The binder covers a patch of the UPF0213 protein LSEI_1587 from Lacticaseibacillus paracasei where a helix bearing aromatic and charged side chains lies beside tyrosine-rich strands. All structures and binding outcomes described here are predicted, not measured.

Target sequence: MATKTYYFYVLLCADGSFYGGFTDDVKARVATHNAGKGAKYTAQRLPVRLLYHQAFADKHDALSAEWHFKHQTRHRKEVFLEDHQVEWR

The first working design is an 89-residue helical minibinder: SNLKLLDELQKELKEVKKEFEAKEEGASTVEPIKKVLKILEKLYKKGLISKEEFKKYLRDYKIPDDFSDDAMDYIFREMEEEIKELKKQ

Predicted complex (target, then binder):
């Protein structure tokens, strides 16, 4: 049986930008970002905070969700977050 | 036969690009990127493409340069563990 869960997640960076990511452990990954060991983008924009995460059983669904989020305009990213009851301001 | 698989990848990438260009704004489509990812993973596990070639194919189908390092690091770590397990058998 498949027991692994994959996550798409969104961070708010210190400069107000959004960072979309992928992981199997959201709490650990956010801590890694804030330690400056996550991604180059976020290491230059610390601290970051978790805005949103979504669980998937299929790795490729989570990866595709991240890809889709990143290819939207800032306005559409904001609409997405608001539609999911996320306060990002 | 491996050259045929690489030709198949190129054909599929062109079809995925056409599908993206034909999509209307606001439509969520995860299917094209899932197909590309599955083909790339197969090629990588067979040793037919390098890690850098894998990343290049993904960059060629992303308009912003932001498919996350999180996703790339996770995918490669998982595949390398899988390859190592097969070699132990």
């Amino acid at each position: 049986m498949a027991t692994k869960t994959y996550y798409f997640y969104v961070l708010l960076c210190a400069d107000g930008s959004f960072y979309g990511g992928f992981t199997d452990d959201v709490k650990a990954r956010v801590a890694t970002h804030n330690a400056g060991k996550g991604a180059k983008y976020t290491a230059q924009r610390l601290p970051v905070r978790l805005l949103y995460h979504q669980a998937f059983a299929d790795k490729h669904d989570a990866l595709s969700a991240e890809w889709h989020f990143k290819h939207q305009t800032r306005h559409r990213k904001e609409v997405f977050l608001e539609d999911h009851q996320v306060e990002w301001r | 036969s491996n050259l045929k698989l690489l030709d198949e990848l190129q054909k599929e990438l062109k079809e995925v690009k056409k599908e993206f260009e034909a999509k209307e704004e606001g439509a969520s489509t995860v299917e094209p990127i899932k197909k590309v990812l599955k083909i790339l993973e197969k090629l990588y596990k067979k040793g037919l493409i390098s890690k850098e070639e894998f990343k290049k194919y993904l960059r060629d189908y992303k308009i912003p340069d932001d498919f996350s390092d999180d996703a790339m690091d996770y995918i490669f770590r998982e595949m390398e563990e899988e390859i190592k397990e097969l070699k132990k058998q």

In trial 1, the binder swaps E25→W/E41→S/P64→Y amount to a predicted loss for binding. Beforehand, binder E25 rests against target R76, E41 hydrogen-bonds to target H60, and P64 meets target H71. The variant cannot be placed reliably, and no single swap can be blamed.

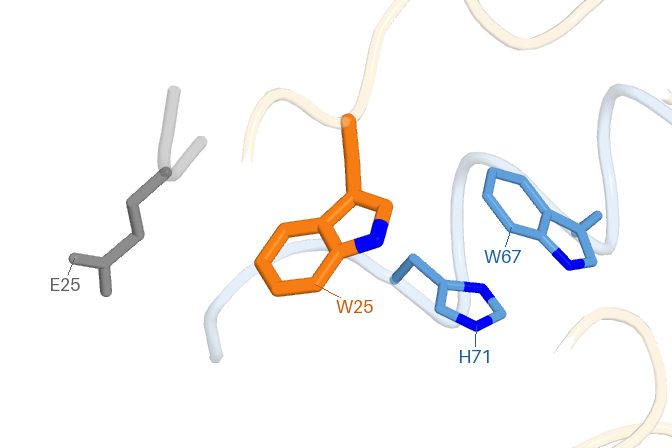
E25→W near target W67 and H71, with the old binder overlaid on the new pose (old side chain gray, new orange, target residues blue). Dashes in these pictures mark polar contacts in a single prediction; the discussion ignores those that don't recur across predictions.

After D65→E/D66→Q in trial 2, the binder is predicted to hold the target about as tightly as the working design, which is retained. Binder loop position 66 trades its contacts with target K70 for packing against W67 and H71, while position 65 remains unengaged. Losses elsewhere, including binder P64 against target H71, may offset the new packing.

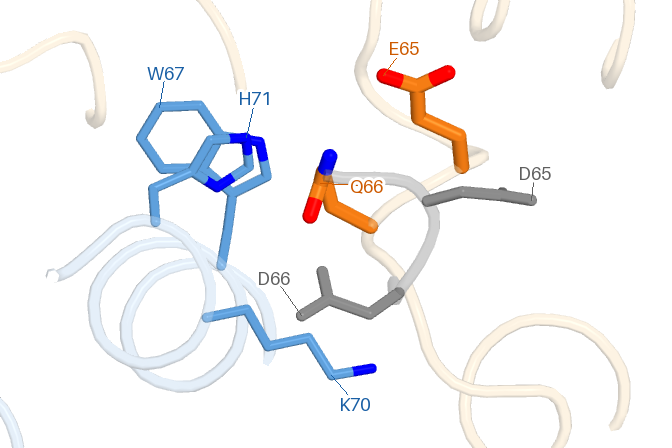
D66→Q/D65→E with target W67, K70 and H71.

The trial 3 variant, D65→E/D66→Q/D69→E, is expected to associate about as readily as the working design. Binder Q66 lies against target W67, the E65 backbone bonds to target K70, and the longer E69 reaches target A39. Binder V30 leaves target S64, however, and the starting sequence stays in place.

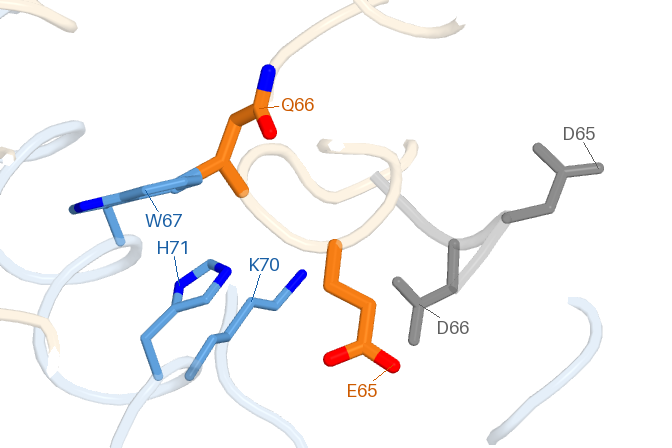
D66→Q/D65→E with target W67, K70 and H71, the old binder overlaid on the new pose.

Trial 4 alters the binder by Y44→F/D66→Q/I83→K, and its predicted grip tightens greatly. Binder Q66, whose amide can donate and accept hydrogen bonds, bonds to target W67 and H71, whereas the aspartate contacted K70. Binder D70 also gains a bond to the target F22 backbone. Positions 44 and 83 make no steady contact, yet Q66 brought no gain in its earlier combinations, so the credit belongs to the set. This becomes the working design.

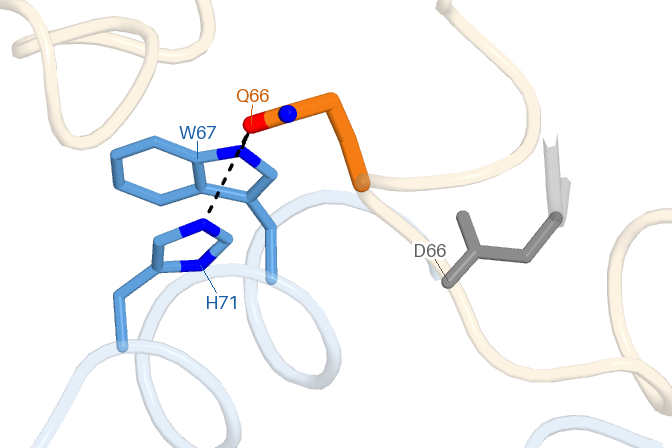
D66→Q with target W67 and H71, the old binder overlaid on the new pose.

Trial 5 concerns K38→Y/F67→Q, which severely hurts predicted binding. Binder K38 had leaned on target H60, and F67 on target L63, E66 and W67. No dependable pose emerges. Replacing a phenyl ring with a polar amide plausibly spoils hydrophobic packing, although the tyrosine may contribute.

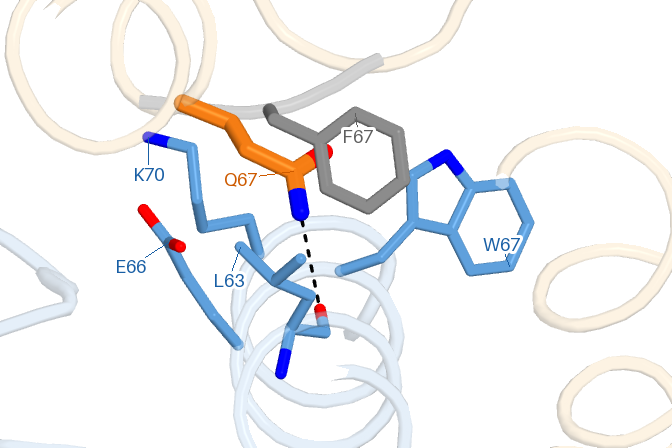
F67→Q with target L63, E66, W67 and K70.

In trial 6, K34→H/S68→L/D70→H is a large computed loss, leaving the complex poorly defined. In the working design, binder K34 touches target H60 and S68 hydrogen-bonds to target E66. Binder D70, on the fourth helix, bonds to target Y9, Y19 and F22 and forms a salt bridge with R29. Leucine lacks the hydroxyl and histidine the negative charge that these polar contacts appear to need.

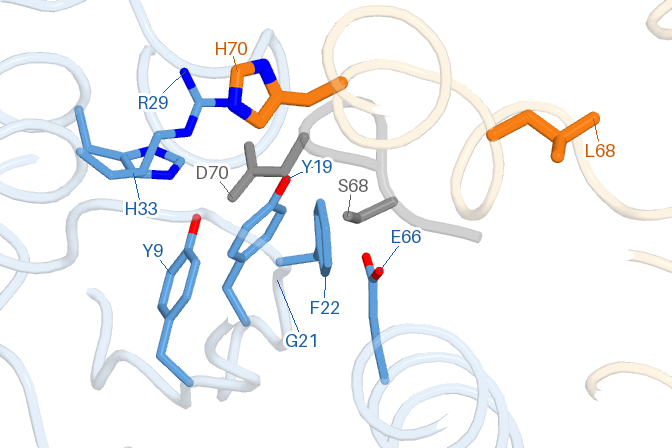
D70→H/S68→L with target Y9, Y19, G21, F22, R29, H33 and E66.

After Q66→K/D70→F/A71→N in trial 7, the modelled hold is far looser, with no trustworthy placement. Phenylalanine cannot reproduce the polar network of binder D70. The swaps also replace the amide bonded to target W67 and H71 and the methyl against target F22, so the cause may be shared.

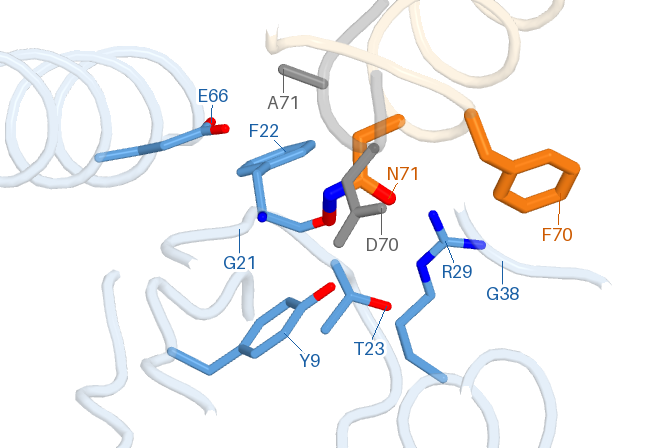
D70→F/A71→N with target Y9, G21, F22, T23, R29, G38 and E66.

The trial 8 variant, V30→L/A71→N, is predicted to associate far less readily. Binder V30 had fitted against target S64 and W67, and A71 against target F22. Both replacements are larger and asparagine is polar, suggesting a poor fit, though the new pose is too uncertain to confirm this.

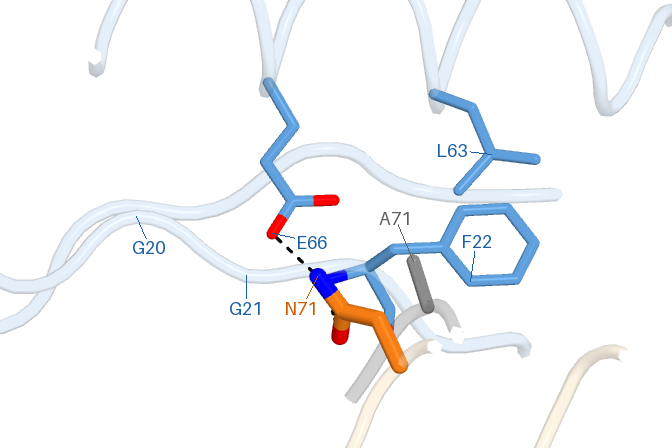
A71→N with target G20, G21, F22, L63 and E66.

Trial 9 introduces D69→M/A71→Y/E81→W, and the computed grip loosens sharply, without a credible pose. Binder D69 had only grazed target Y19 and A39, and E81 had no stable partner. Crowding target F22 with tyrosine in place of the small binder A71 is therefore a plausible, unisolated cause.

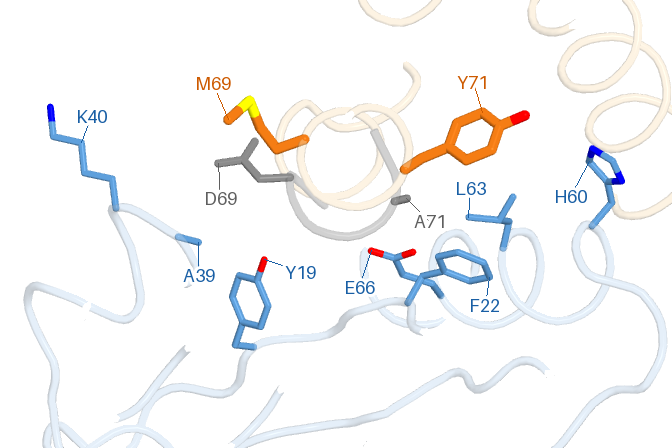
A71→Y/D69→M with target Y19, F22, A39, K40, H60, L63 and E66.

Trial 10 turns to D65→E/D69→E, which helps predicted binding and is carried forward. With an extra methylene, binder E69 lies against target A39 and hydrogen-bonds to the K40 backbone, while position 65 gives up its backbone bond to target K70. Binder K34 gains a salt bridge to target D61, and D70 a bond to target H33. Longer reach at 69 may help, but the same pair was part of the neutral trial 3, so context seems to matter.

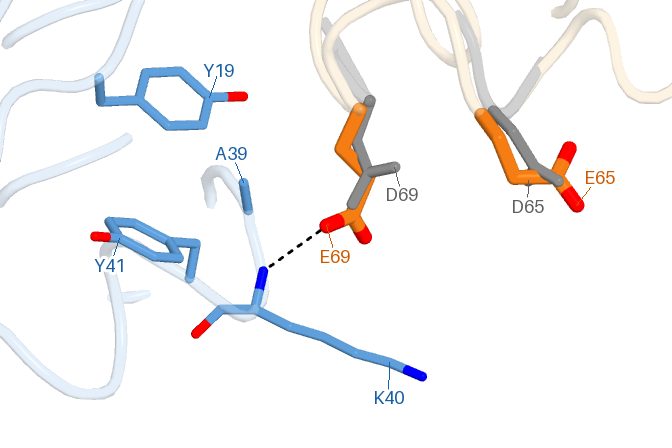
D69→E/D65→E with target Y19, A39, K40 and Y41.

In trial 11, E15→K/P64→D/E85→K registers as a predicted gain and joins the working design. None of these binder positions steadily touches the target before or after, so the contacts do not explain the improvement.

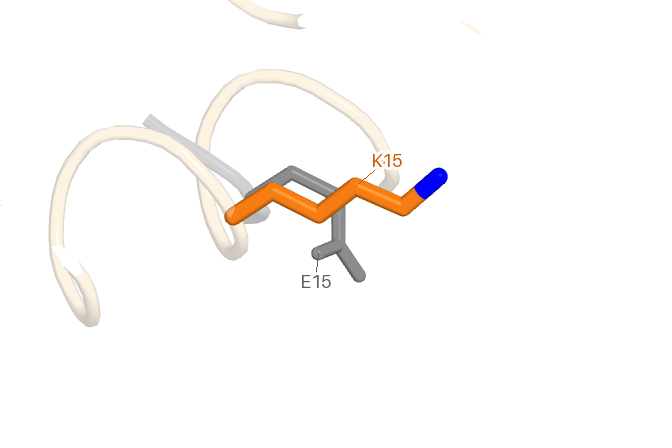
E15→K, with no target residue near enough to draw.

After I33→V/E53→D/Q66→D in trial 12, the binder is expected to hold on far more loosely, and its position is unresolved. Binder I33 had only brushed target W67, and E53 had no steady contact. Aspartate at 66 may be unable to keep glutamine's bonds to target W67 and H71, although the other swaps could disturb the binder's own helices.

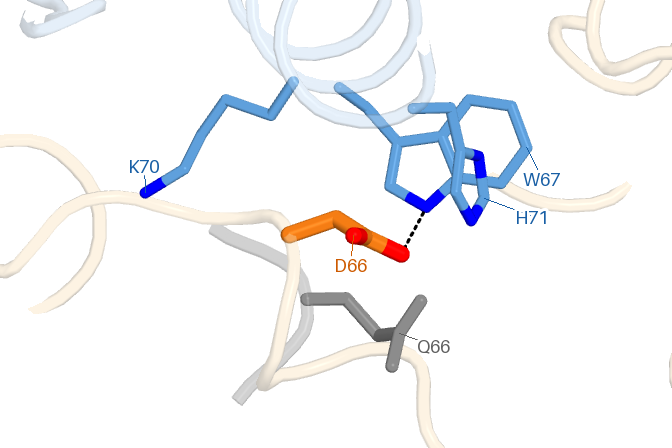
Q66→D with target W67, K70 and H71.

The trial 13 variant, S28→W/Q66→T, is modelled to associate about as readily as the working design and is not adopted. Binder T66 still hydrogen-bonds to target W67 and adds a backbone bond to H71, suggesting that another neutral polar residue can serve. Binder W28 settles against target W67, which serine had scarcely reached, while binder A71 loses contact with target F22.

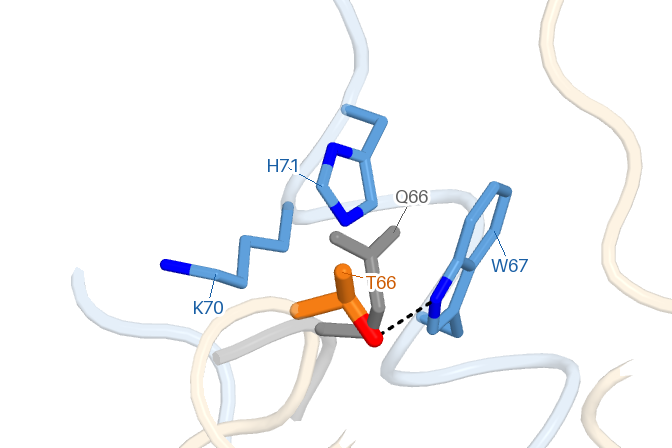
Q66→T with target W67, K70 and H71.

Trial 14 applies D7→K/F20→T/K85→E, leaving the predicted grip much as it was. None of these binder positions has a lasting target contact in either form. Binder V30 gains packing on target S64 and H68, perhaps balancing the lost bonds from binder Q66 to target H71 and binder E69 to target K40. The swaps are not kept.

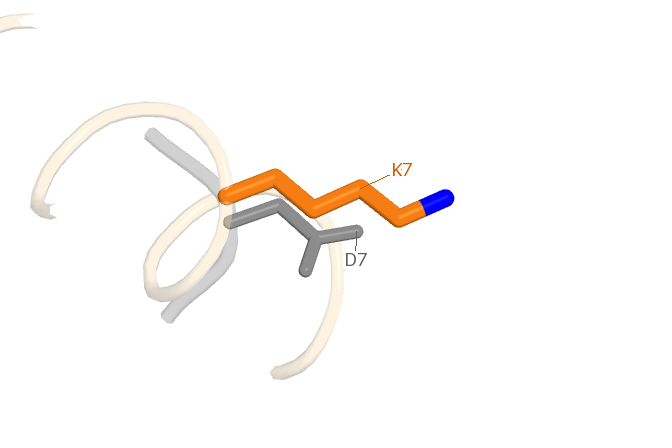
D7→K, with no target residue near enough to draw.

Trial 15 examines A27→F/K34→V/L37→T, which hurts computed binding. Binder V34 still touches target H60 but loses lysine's contact with S64 and salt bridge to D61, a plausible cost. Binder T37 gives up leucine's faint contact with target H60 and L63, while F27, like alanine, merely skims target W67.

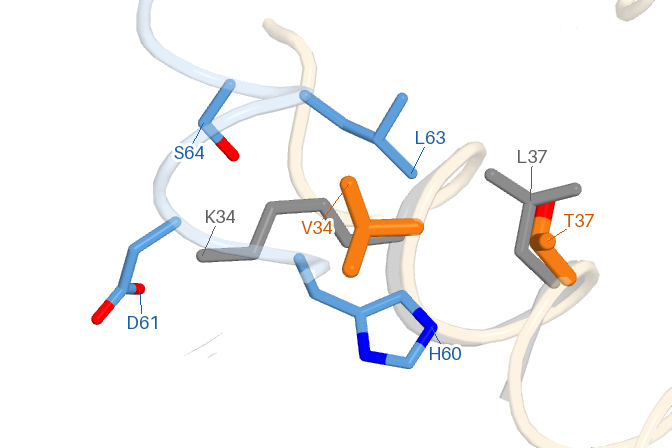
K34→V/L37→T with target H60, D61, L63 and S64.

In trial 16, E65→D/E69→D/K85→E counts as a predicted loss. The shorter binder D69 no longer bonds to target K40 and hardly reaches A39, and binder D70 loses its bonds to target F22 and H33. Contacts at binder positions 65 and 85 are unchanged. This largely mirrors trial 10, supporting the glutamate pair without separating its members.

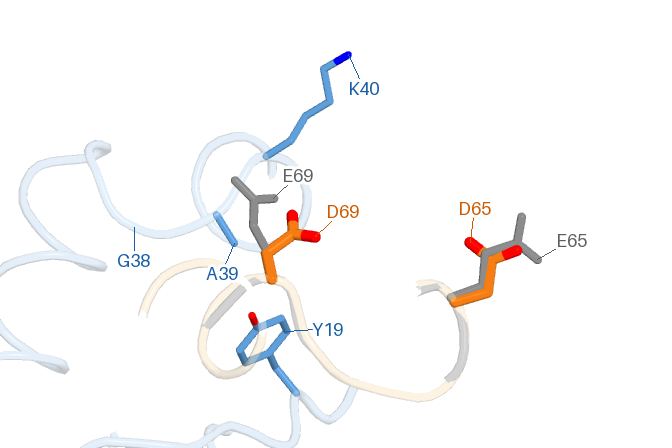
E69→D/E65→D with target Y19, G38, A39 and K40.

After V30→M/F67→D/D70→F in trial 17, the predicted hold is much looser and the binder shifts. Binder M30 moves from target W67 to S64, A65 and H68, and position 67 leaves target L63 and W67 for Y19 and Y41. Binder F70 lies against target F22, T23 and R29 without aspartate's hydrogen bonds or salt bridge. The new contacts apparently cannot replace the old.

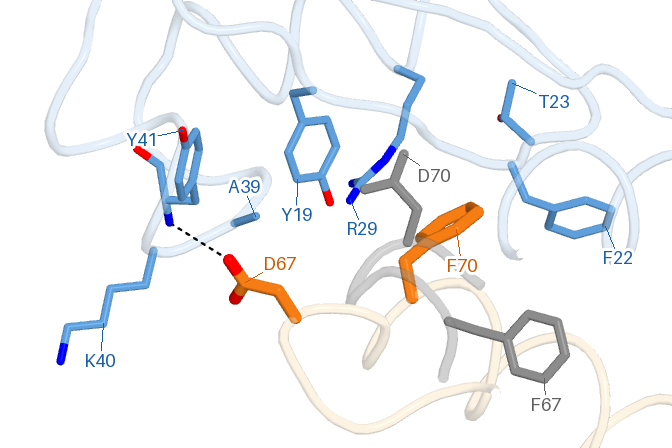
D70→F/F67→D with target Y19, F22, T23, R29, A39, K40 and Y41.

The trial 18 variant, T29→M/Q66→F, is computed to associate far less readily. Binder F66 meets target W67 and makes a backbone bond to K70, but lacks glutamine's hydrogen bonds to W67 and H71. Binder M29 loses threonine's marginal contact with target W67. Ring packing at 66 thus seems a poor substitute for polar bonding.

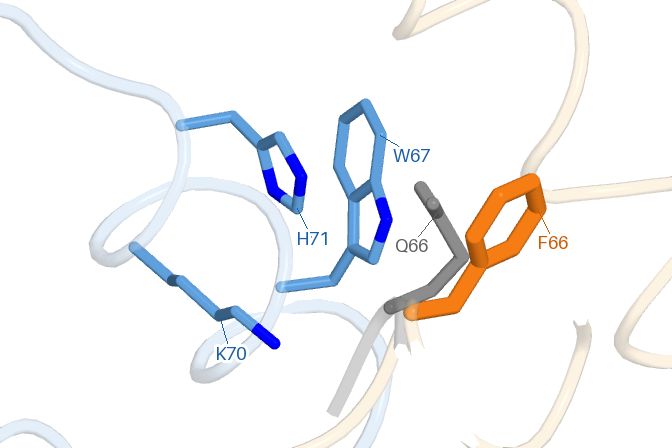
Q66→F with target W67, K70 and H71.

The best design overall is that of trial 11, which carries E15→K/Y44→F/P64→D/D65→E/D66→Q/D69→E/I83→K/E85→K and is predicted to bind far better than the start, with a confidently modelled interface.

Final sequence: SNLKLLDELQKELKKVKKEFEAKEEGASTVEPIKKVLKILEKLFKKGLISKEEFKKYLRDYKIDEQFSEDAMDYIFREMEEEKKKLKKQ

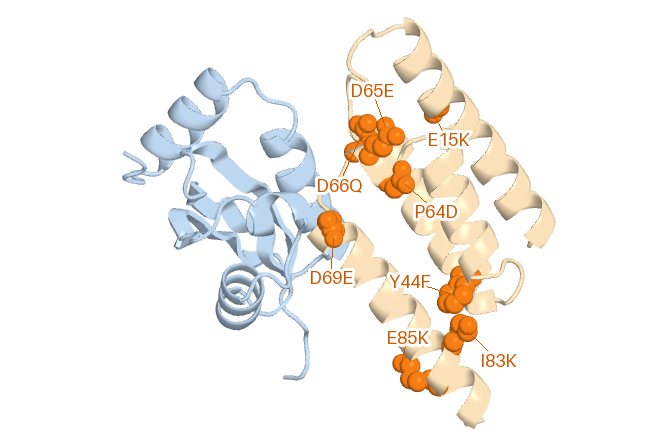
The final complex, with the target pale blue, the binder pale orange and side chains that differ from the start as orange spheres.

The predictions favor an interface centered on binder positions 66 to 71. Position 66 suits a neutral hydrogen-bonding side chain, glutamine or possibly threonine, facing target W67 and H71. Position 67 suits phenylalanine against target L63 and W67, and 68 a serine bonded to target E66. Glutamate at 69 offers the reach for target A39 and K40. Aspartate at 70 engages target Y9, Y19, F22, R29 and H33, and a small alanine at 71 fits beside target F22.

On the binder's second helix, the favored arrangement places V30 against target W67, K38 against target H60, and K34 and E41 in salt bridges with target D61 and K59, respectively. Binder Y74, on target Y6, F22 and D24, and binder E78, paired with target K59, complete the interface but were never varied.

The predictions disfavor variants with a ring in place of the acid at 70, a polar residue at 67, added bulk at 30, 68 or 71, no lysine at 34, or a charged or aromatic residue at 66. Because every trial combines swaps, each of these preferences remains an inference.